Student: What surface does this 64-residue minibinder cover on the flagellar assembly factor FliW from Actinomycetota?

The target is: MTTRTMSRPIEATMTDPSLGLPTISMAIPMPGFPGHREFVLVRLNDDGLLYALTSVDDPELRFLVAPPEPFFPEYAPEIDESVFAALNTKDPDRVLLLTVITASKEETTANLLAPIVVDRDSMRAMQTILTGSGYPVRAIMNRAF

The starting binder is: MKKYKIKRTKEEIIENLEFLKNNFPGAYYKYSKSQKELEEEVYKLMIEILKKRGFTEGEIKRLL

Predicted structure:
Amino acid sequence: MTTRTMSRPIEATMTDPSLGLPTISMAIPMPGFPGHREFVLVRLNDDGLLYALTSVDDPELRFLVAPPEPFFPEYAPEIDESVFAALNTKDPDRVLLLTVITASKEETTANLLAPIVVDRDSMRAMQTILTGSGYPVRAIMNRAF
Amino acid sequence: MKKYKIKRTKEEIIENLEFLKNNFPGAYYKYSKSQKELEEEVYKLMIEILKKRGFTEGEIKRLL
């Protein structure tokens, strides 16, 4: 069961964040969230490094995400061909990678073990686990690899 | 089974950041004050990291 804060944003006149926004469609639901296929990727500040991946079906379900490569210059995941088949990706070199960010007062980490692979042409995506890669689930963002 | 290694140059990183910014604009919804503050701290950290990785302030501002 996902733990959520009891604090909620003050409701604005717009109650569905997915209205009029581009969406990302999960080809396979993220692990632990089987009922959620459609997400809005929302820029969280004007300058655009940090995004929220927010479920269309439940706006309280969201993941902080960021592309990993600018922050982890040696990140070079080896992604199974089956991922590209599931996304019907024609050119794997054109995909976008997003990683889930976990932030606390003590540290901010990225899940480099399980990137979200996005086909930029179709906006289909899936989270894949890089089994055997040695990448950490909690890579500290203020450190180089 | 075949695996594809994804490795990006600085130029490709910049292009991908531009794609994200241009295709996913800001949205309408409100966070609690504490959640907003946490996200702002993460964003500041990301800017510091990009500067340490050799992105100029002009590159960061132009792309973001």
């Amino acid at each position: 069961m996902t733990t959520r804060t009891m604090s909620r944003p003050i409701e604005a006149t717009m109650t569905d964040p997915s209205l009029g926004l581009p969406t990302i469609s999960m080809a396979i639901p993220m692990p632990g969230f089987p009922g959620h296929r459609e997400f809005v990727l929302v820029r969280l500040n004007d300058d655009g490094l940090l995004y929220a991946l927010t479920s269309v079906d439940d706006p309280e379900l969201r993941f902080l995400v960021a592309p990993p490569e600018p922050f982890f210059p040696e990140y070079a995941p080896e992604i199974d061909e089956s991922v590209f088949a599931a996304l019907n990706t024609k050119d794997p070199d054109r995909v976008l990678l997003l990683t889930v960010i976990t932030a606390s007062k003590e540290e901010t980490t990225a899940n480099l073990l399980a990137p979200i692979v996005v086909d930029r042409d179709s906006m289909r995506a899936m989270q894949t686990i890089l089994t055997g890669s040695g990448y950490p689930v909690r890579a500290i963002m203020n450190r180089a690899f | 089974m075949k695996k594809y290694k994804i490795k990006r140059t600085k130029e490709e990183i910049i292009e991908n950041l531009e794609f994200l910014k241009n295709n996913f604009p800001g949205a309408y919804y409100k966070y609690s004050k504490s959640q907003k503050e946490l996200e702002e701290e993460v964003y500041k950290l990301m800017i510091e990291i990009l500067k340490k990785r050799g992105f100029t302030e002009g590159e960061i501002k132009r792309l973001l």

Tutor: Its first two helices cover a largely hydrophobic patch around the target's L49, L50, P70 and F71. Its short strand pairs with the target's I79, and its middle loop reaches the target's R43 and R62. All structures and binding outcomes here are predictions, with no measurements behind them.

Student: The start is the current lead. Binder I6 rests against the target's P77 and L97. How does I6F affect recognition?

Tutor: Predicted recognition looks essentially the same. The ring also reaches the target's I79, F84 and V95, without evident benefit.

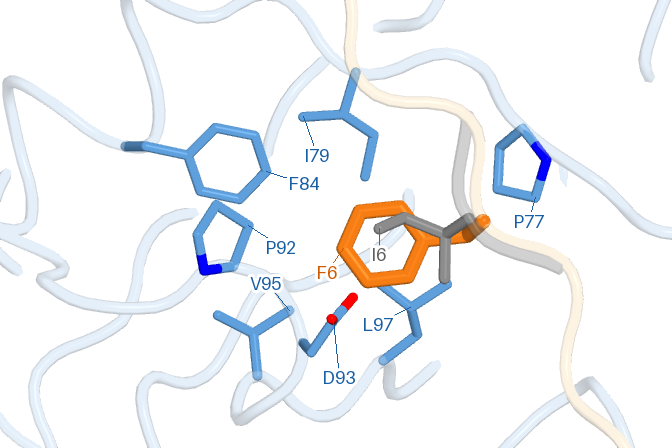
I6F beside target P77, I79 and L97, with the old side chain gray, the new one orange and target residues blue. Here and below, any dashes link polar atoms that lie close in one sampled model; the text counts only contacts that most of the models share.

Student: Binder K5 touches the target's A76 and E78. Does K5Y gain or lose affinity?

Tutor: Neither; computed affinity is conserved. Tyrosine keeps only the A76 contact, suggesting that the other matters little.

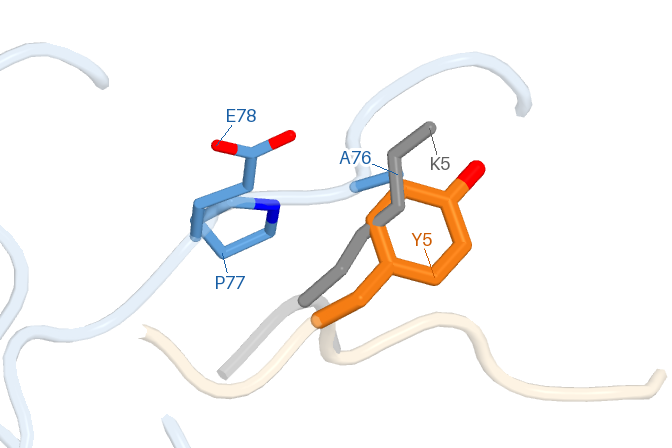
K5Y beside target A76, P77 and E78.

Student: Binder S32, in the middle loop, has no lasting target contact. What happens with S32A?

Tutor: Predicted binding likely stays put. Alanine does not engage the target either.

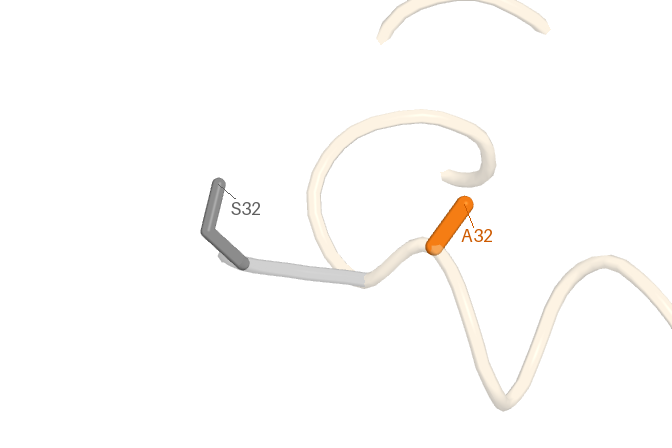
S32A, with the old binder overlaid on the new pose and no target residue nearby.

Student: Binder R8 forms a salt bridge with target E69 and hydrogen bonds to the target backbone at D93 and V95. Binder L45 touches target T108 and N142. What does R8A+L45R do to complex formation?

Tutor: It is predicted to be disfavoured, and the binder has no reliable placement. Losing arginine's polar network or putting charge at a packing position could each be responsible.

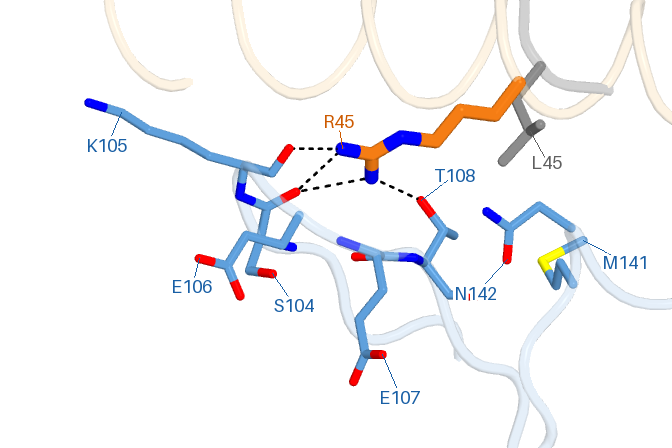
L45R beside target T108, M141 and N142.

Student: In the second helix, binder Y43 touches target N45 and L49 and hydrogen bonds to D47, while binder M46 meets target L49, L50, F71 and M141. Does Y43F+M46F make a better or worse binder?

Tutor: Neither; it stays comparable in the predictions. F43 touches only target D47, while F46 keeps methionine's partners and adds target A66. That hydrophobic site seems to accept a ring.

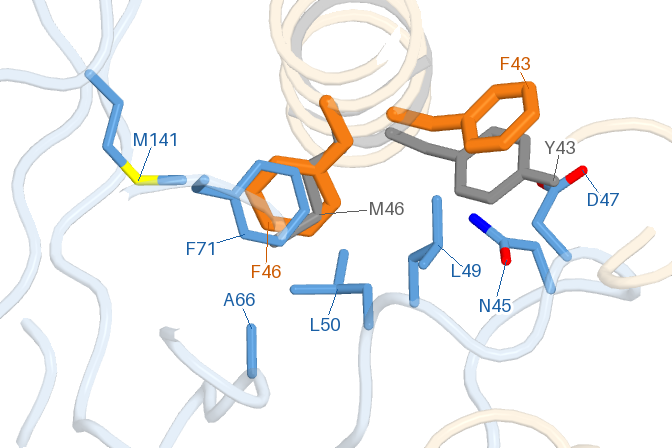
Y43F+M46F beside target D47, L49, A66 and F71.

Student: Binder R53 hydrogen bonds to the backbone of target F71 and leans on P73. How does R53M affect recognition?

Tutor: Modelled recognition is about the same. Methionine makes no lasting contact, so those interactions appear dispensable.

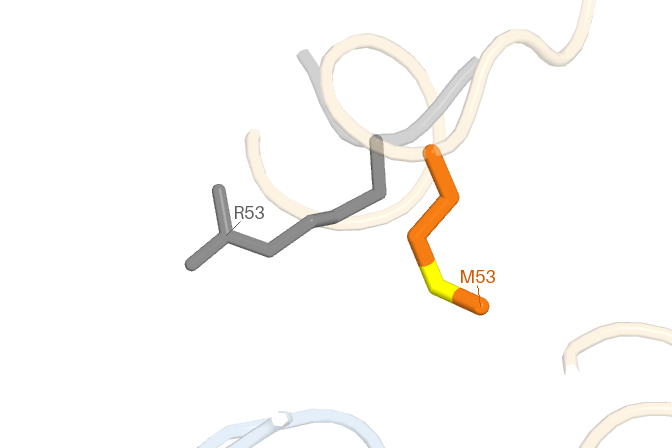
R53M, with the old binder overlaid on the new pose and no target residue nearby.

Student: Binder I49 sits against target F71 and M141. Does I49N gain or lose affinity?

Tutor: Predicted affinity is conserved. Asparagine loses target M141 but stays against F71 and hydrogen bonds to its backbone, which may compensate.

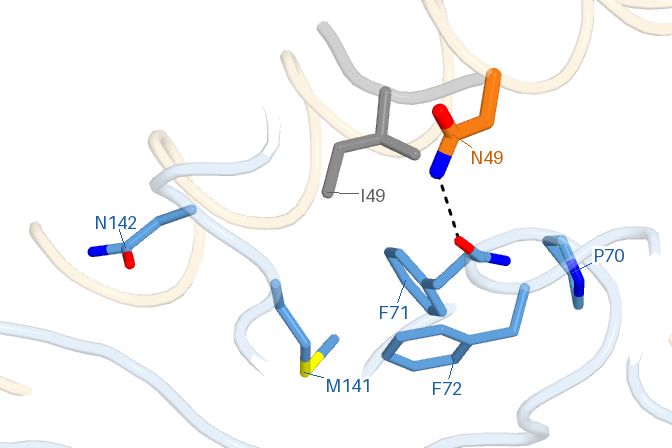
I49N beside target F71 and M141.

Student: Binder P25 only grazes target P22, V42 and R43. What happens with P25D?

Tutor: Binding is expected to stay put. Aspartate forms a salt bridge with target R43, but binder F24 loses its backbone hydrogen bond to that residue, perhaps an even trade.

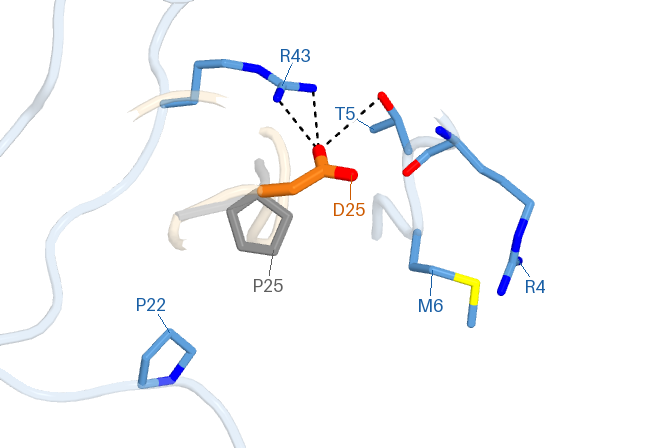
P25D beside target P22 and R43.

Student: Binder R8 holds target E69 and the backbone of D93 and V95, and binder L38 touches target A103. What does R8Y+L38H do to complex formation?

Tutor: It is predicted to be disfavoured, with an uncertain binding arrangement. Both steps replacing R8 fare worse, hinting that its charge and hydrogen bonds matter, though neither isolates it.

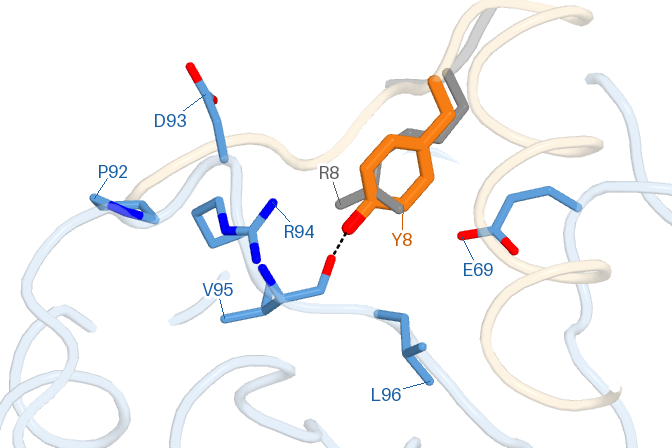
R8Y beside target E69, D93 and V95.

Student: Binder K2 pairs its backbone with target E81, and binder Y29 hydrogen bonds to target T54 and R62. Is K2I+Y29D better or worse?

Tutor: Neither; predicted binding stays comparable. I2 keeps the backbone bond, which needs no particular side chain. D29 forms a salt bridge with target R62, possibly replacing tyrosine's contribution.

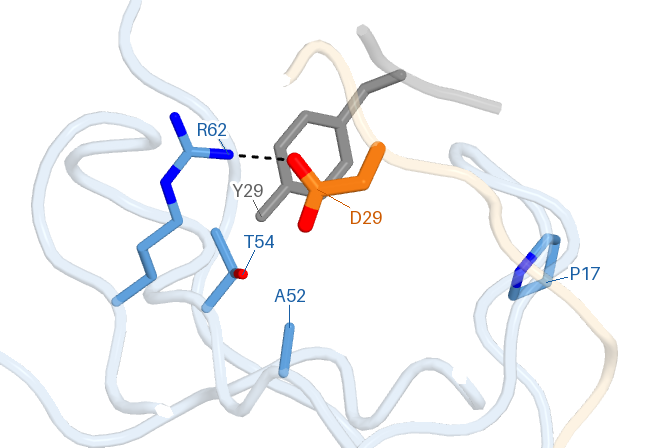
Y29D beside target T54 and R62.

Student: Binder K5 lies against target A76 and E78, and binder Y28 against target M14. How does K5F+Y28M affect recognition?

Tutor: Computed recognition looks unchanged. F5 retains only target A76, and M28 has no stable partner, so the lost contacts seem minor.

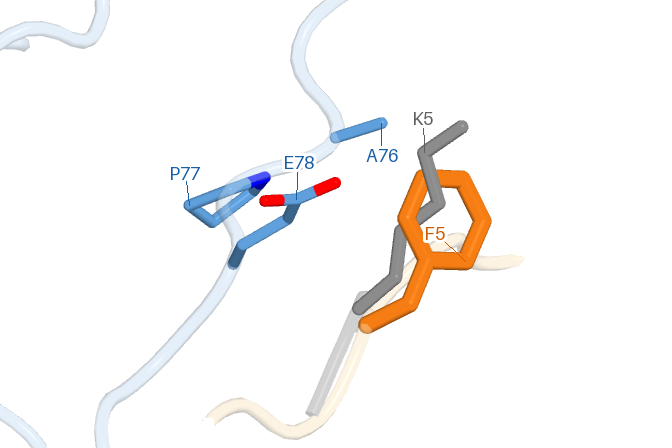
K5F beside target A76, P77 and E78.

Student: Binder M1 touches target D80. Does M1N gain or lose affinity?

Tutor: Neither, by prediction. Asparagine merely brushes D80, suggesting that this terminal side chain contributes little.

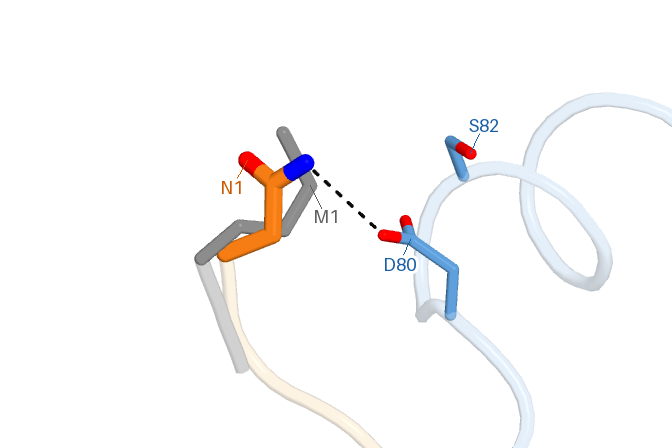
M1N beside target D80 and S82.

Student: The current lead is still the start. Its L63, in the third helix, has no consistent target contact. What happens with L63I?

Tutor: Predicted binding goes up sharply, and this becomes the current lead. Isoleucine, branching closer to the backbone, reaches target L49 and may cover the hydrophobic patch better. Elsewhere, binder A27 meets target I10 and binder R53 bonds to the backbone of target E69 and P70. Those bonds also appear with I6F, so they alone hardly explain the gain.

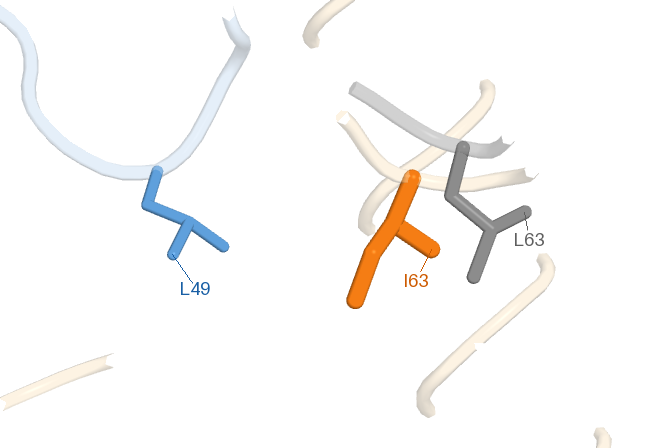
L63I beside target L49.

Student: Binder A27 now touches target I10 and V42, and binder L45 touches target T108 and M141. What does adding A27F+L45Y do to complex formation?

Tutor: It is predicted to be strongly disfavoured. No dependable pose emerges, so contacts cannot explain the loss or assign it to either change.

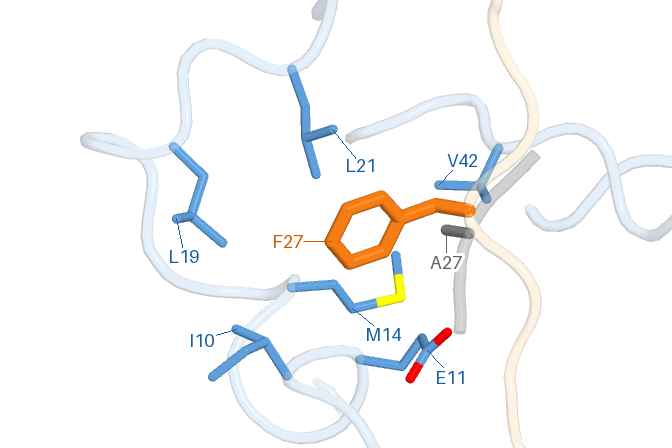
A27F beside target I10, M14 and V42.

Student: Binder G26 skims target R43, while binder E39 forms a salt bridge with target R62 and touches L64. Does G26P+E39F make a better or worse binder?

Tutor: A far better one in the predictions, and both changes join L63I in the current lead. P26 rests on target R43, F39 meets target L44 and L64, and binder Y29 regains its hydrogen bond to target T54. Proline may stiffen the loop while phenylalanine covers the leucines, but their shares cannot be separated.

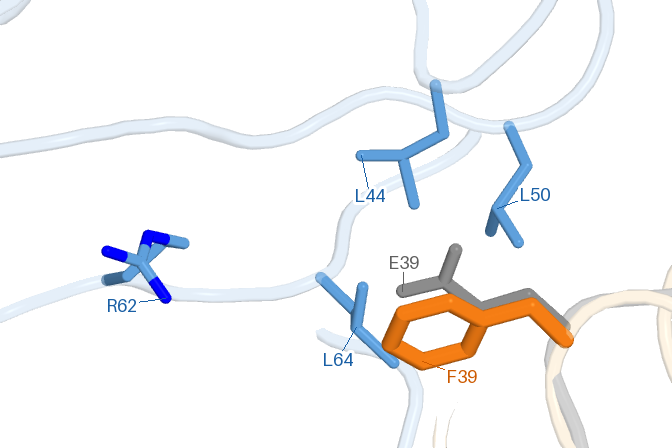
E39F beside target L44, R62 and L64.

Student: Binder Y43 touches target D47 and L49, hydrogen bonding to the former. How does Y43F alone affect recognition?

Tutor: Predicted recognition is essentially the same, so tyrosine stays. Phenylalanine keeps both packing contacts without the bond, suggesting that the hydroxyl is optional.

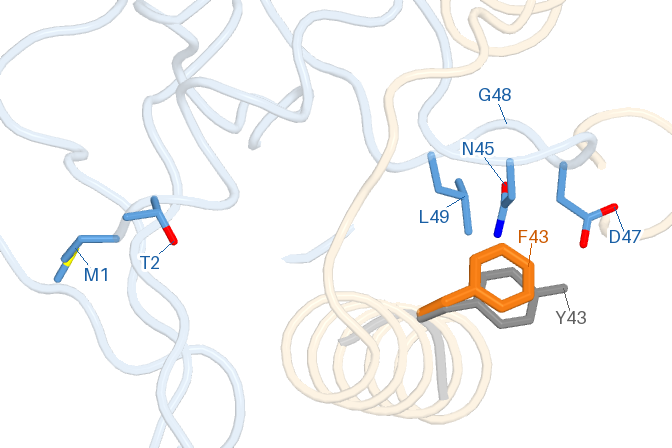
Y43F beside target D47 and L49.

Student: Binder E48 forms a salt bridge with target R143, and binder L50 nestles against target L49, P70 and F71. Does E48K+L50N gain or lose affinity?

Tutor: It loses a great deal of predicted affinity. Neither new residue holds the target, and the binder shifts. Charge reversal and a polar amide facing the hydrophobic patch are both plausible causes.

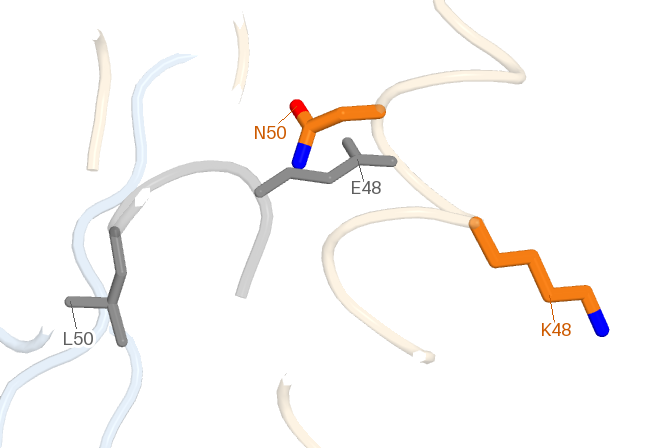
E48K+L50N, with the old binder overlaid on the new pose and no target residue nearby.

Student: Binder K30 scarcely reaches target E11, and binder L38 touches target A103 and S104. What happens with K30D+L38F?

Tutor: Predicted binding likely goes down. D30 has no lasting partner, while F38 keeps leucine's. Binder Y29 loses target A52 and binder V42 loses target T108, perhaps reflecting a poorer fit caused by either change.

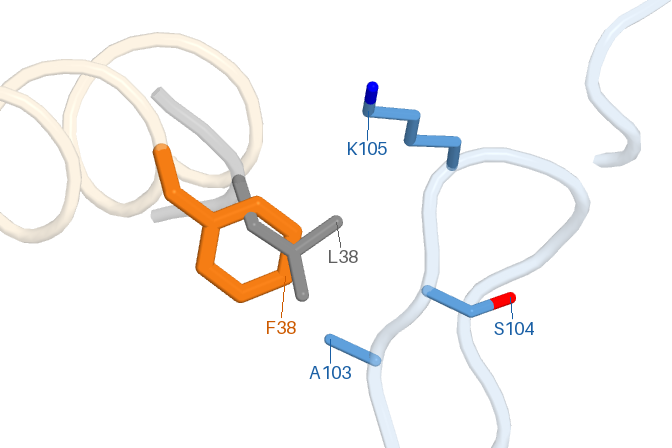
L38F beside target A103, S104 and K105.

Student: Binder Y4 pairs its backbone with target I79, touches F84 and P92, and hydrogen bonds to D93. Binder A27 pairs its backbone with target R43 and touches M14 and V42. What does Y4R+A27Y do to complex formation?

Tutor: It is predicted to be favoured, making this the current lead. Both backbone bonds persist. R4 still touches target F84 and P92 and adds salt bridges to E81 and D93, while Y27 lies against target S18, L21 and V42. Charge pairing, broader loop packing or both may help. A ring evidently can fit at binder position 27, so size there seems insufficient to explain A27F+L45Y.

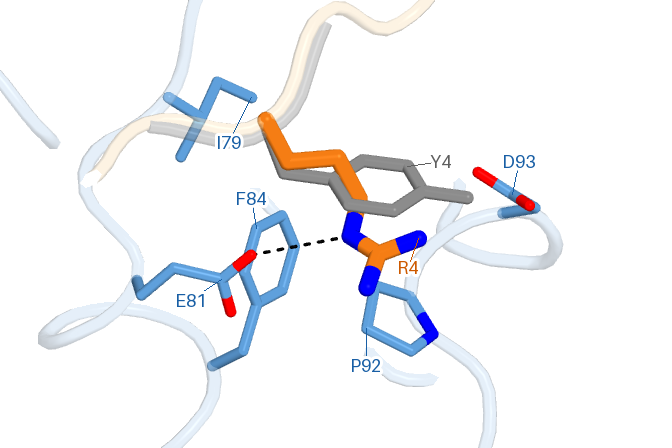
Y4R beside target E81, F84 and D93.

Student: Which design ranks best overall?

Tutor: The one carrying Y4R+G26P+A27Y+E39F+L63I, predicted to bind far better than the start, with a confidently modelled interface.

Its sequence is: MKKRKIKRTKEEIIENLEFLKNNFPPYYYKYSKSQKELFEEVYKLMIEILKKRGFTEGEIKRIL

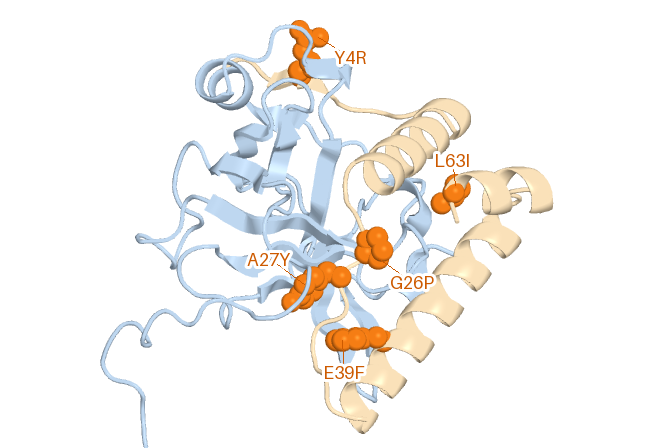
The final complex, with the target pale blue, the binder pale orange and side chains differing from the start as orange spheres.

Student: What does this target want from a binder?

Tutor: The predictions favour hydrophobic side chains at binder positions 46 and 50 over the target's L49 and F71, along with isoleucine at 63, the only change to help on its own. They favour keeping the backbone pairing with target I79 and R43, and binder R8 opposite target E69. From paired changes, they also favour arginine at binder position 4 between target E81 and D93, proline and tyrosine at 26 and 27, and phenylalanine at 39 near target L64.

Binder positions 1, 5, 32, 43, 49 and 53 tolerate the replacements tried. The predictions caution against removing binder R8, making L50 polar, reversing the charge of E48 or K30, or replacing L38 or L45 with aromatic or charged residues, although each warning rests on changes made in pairs.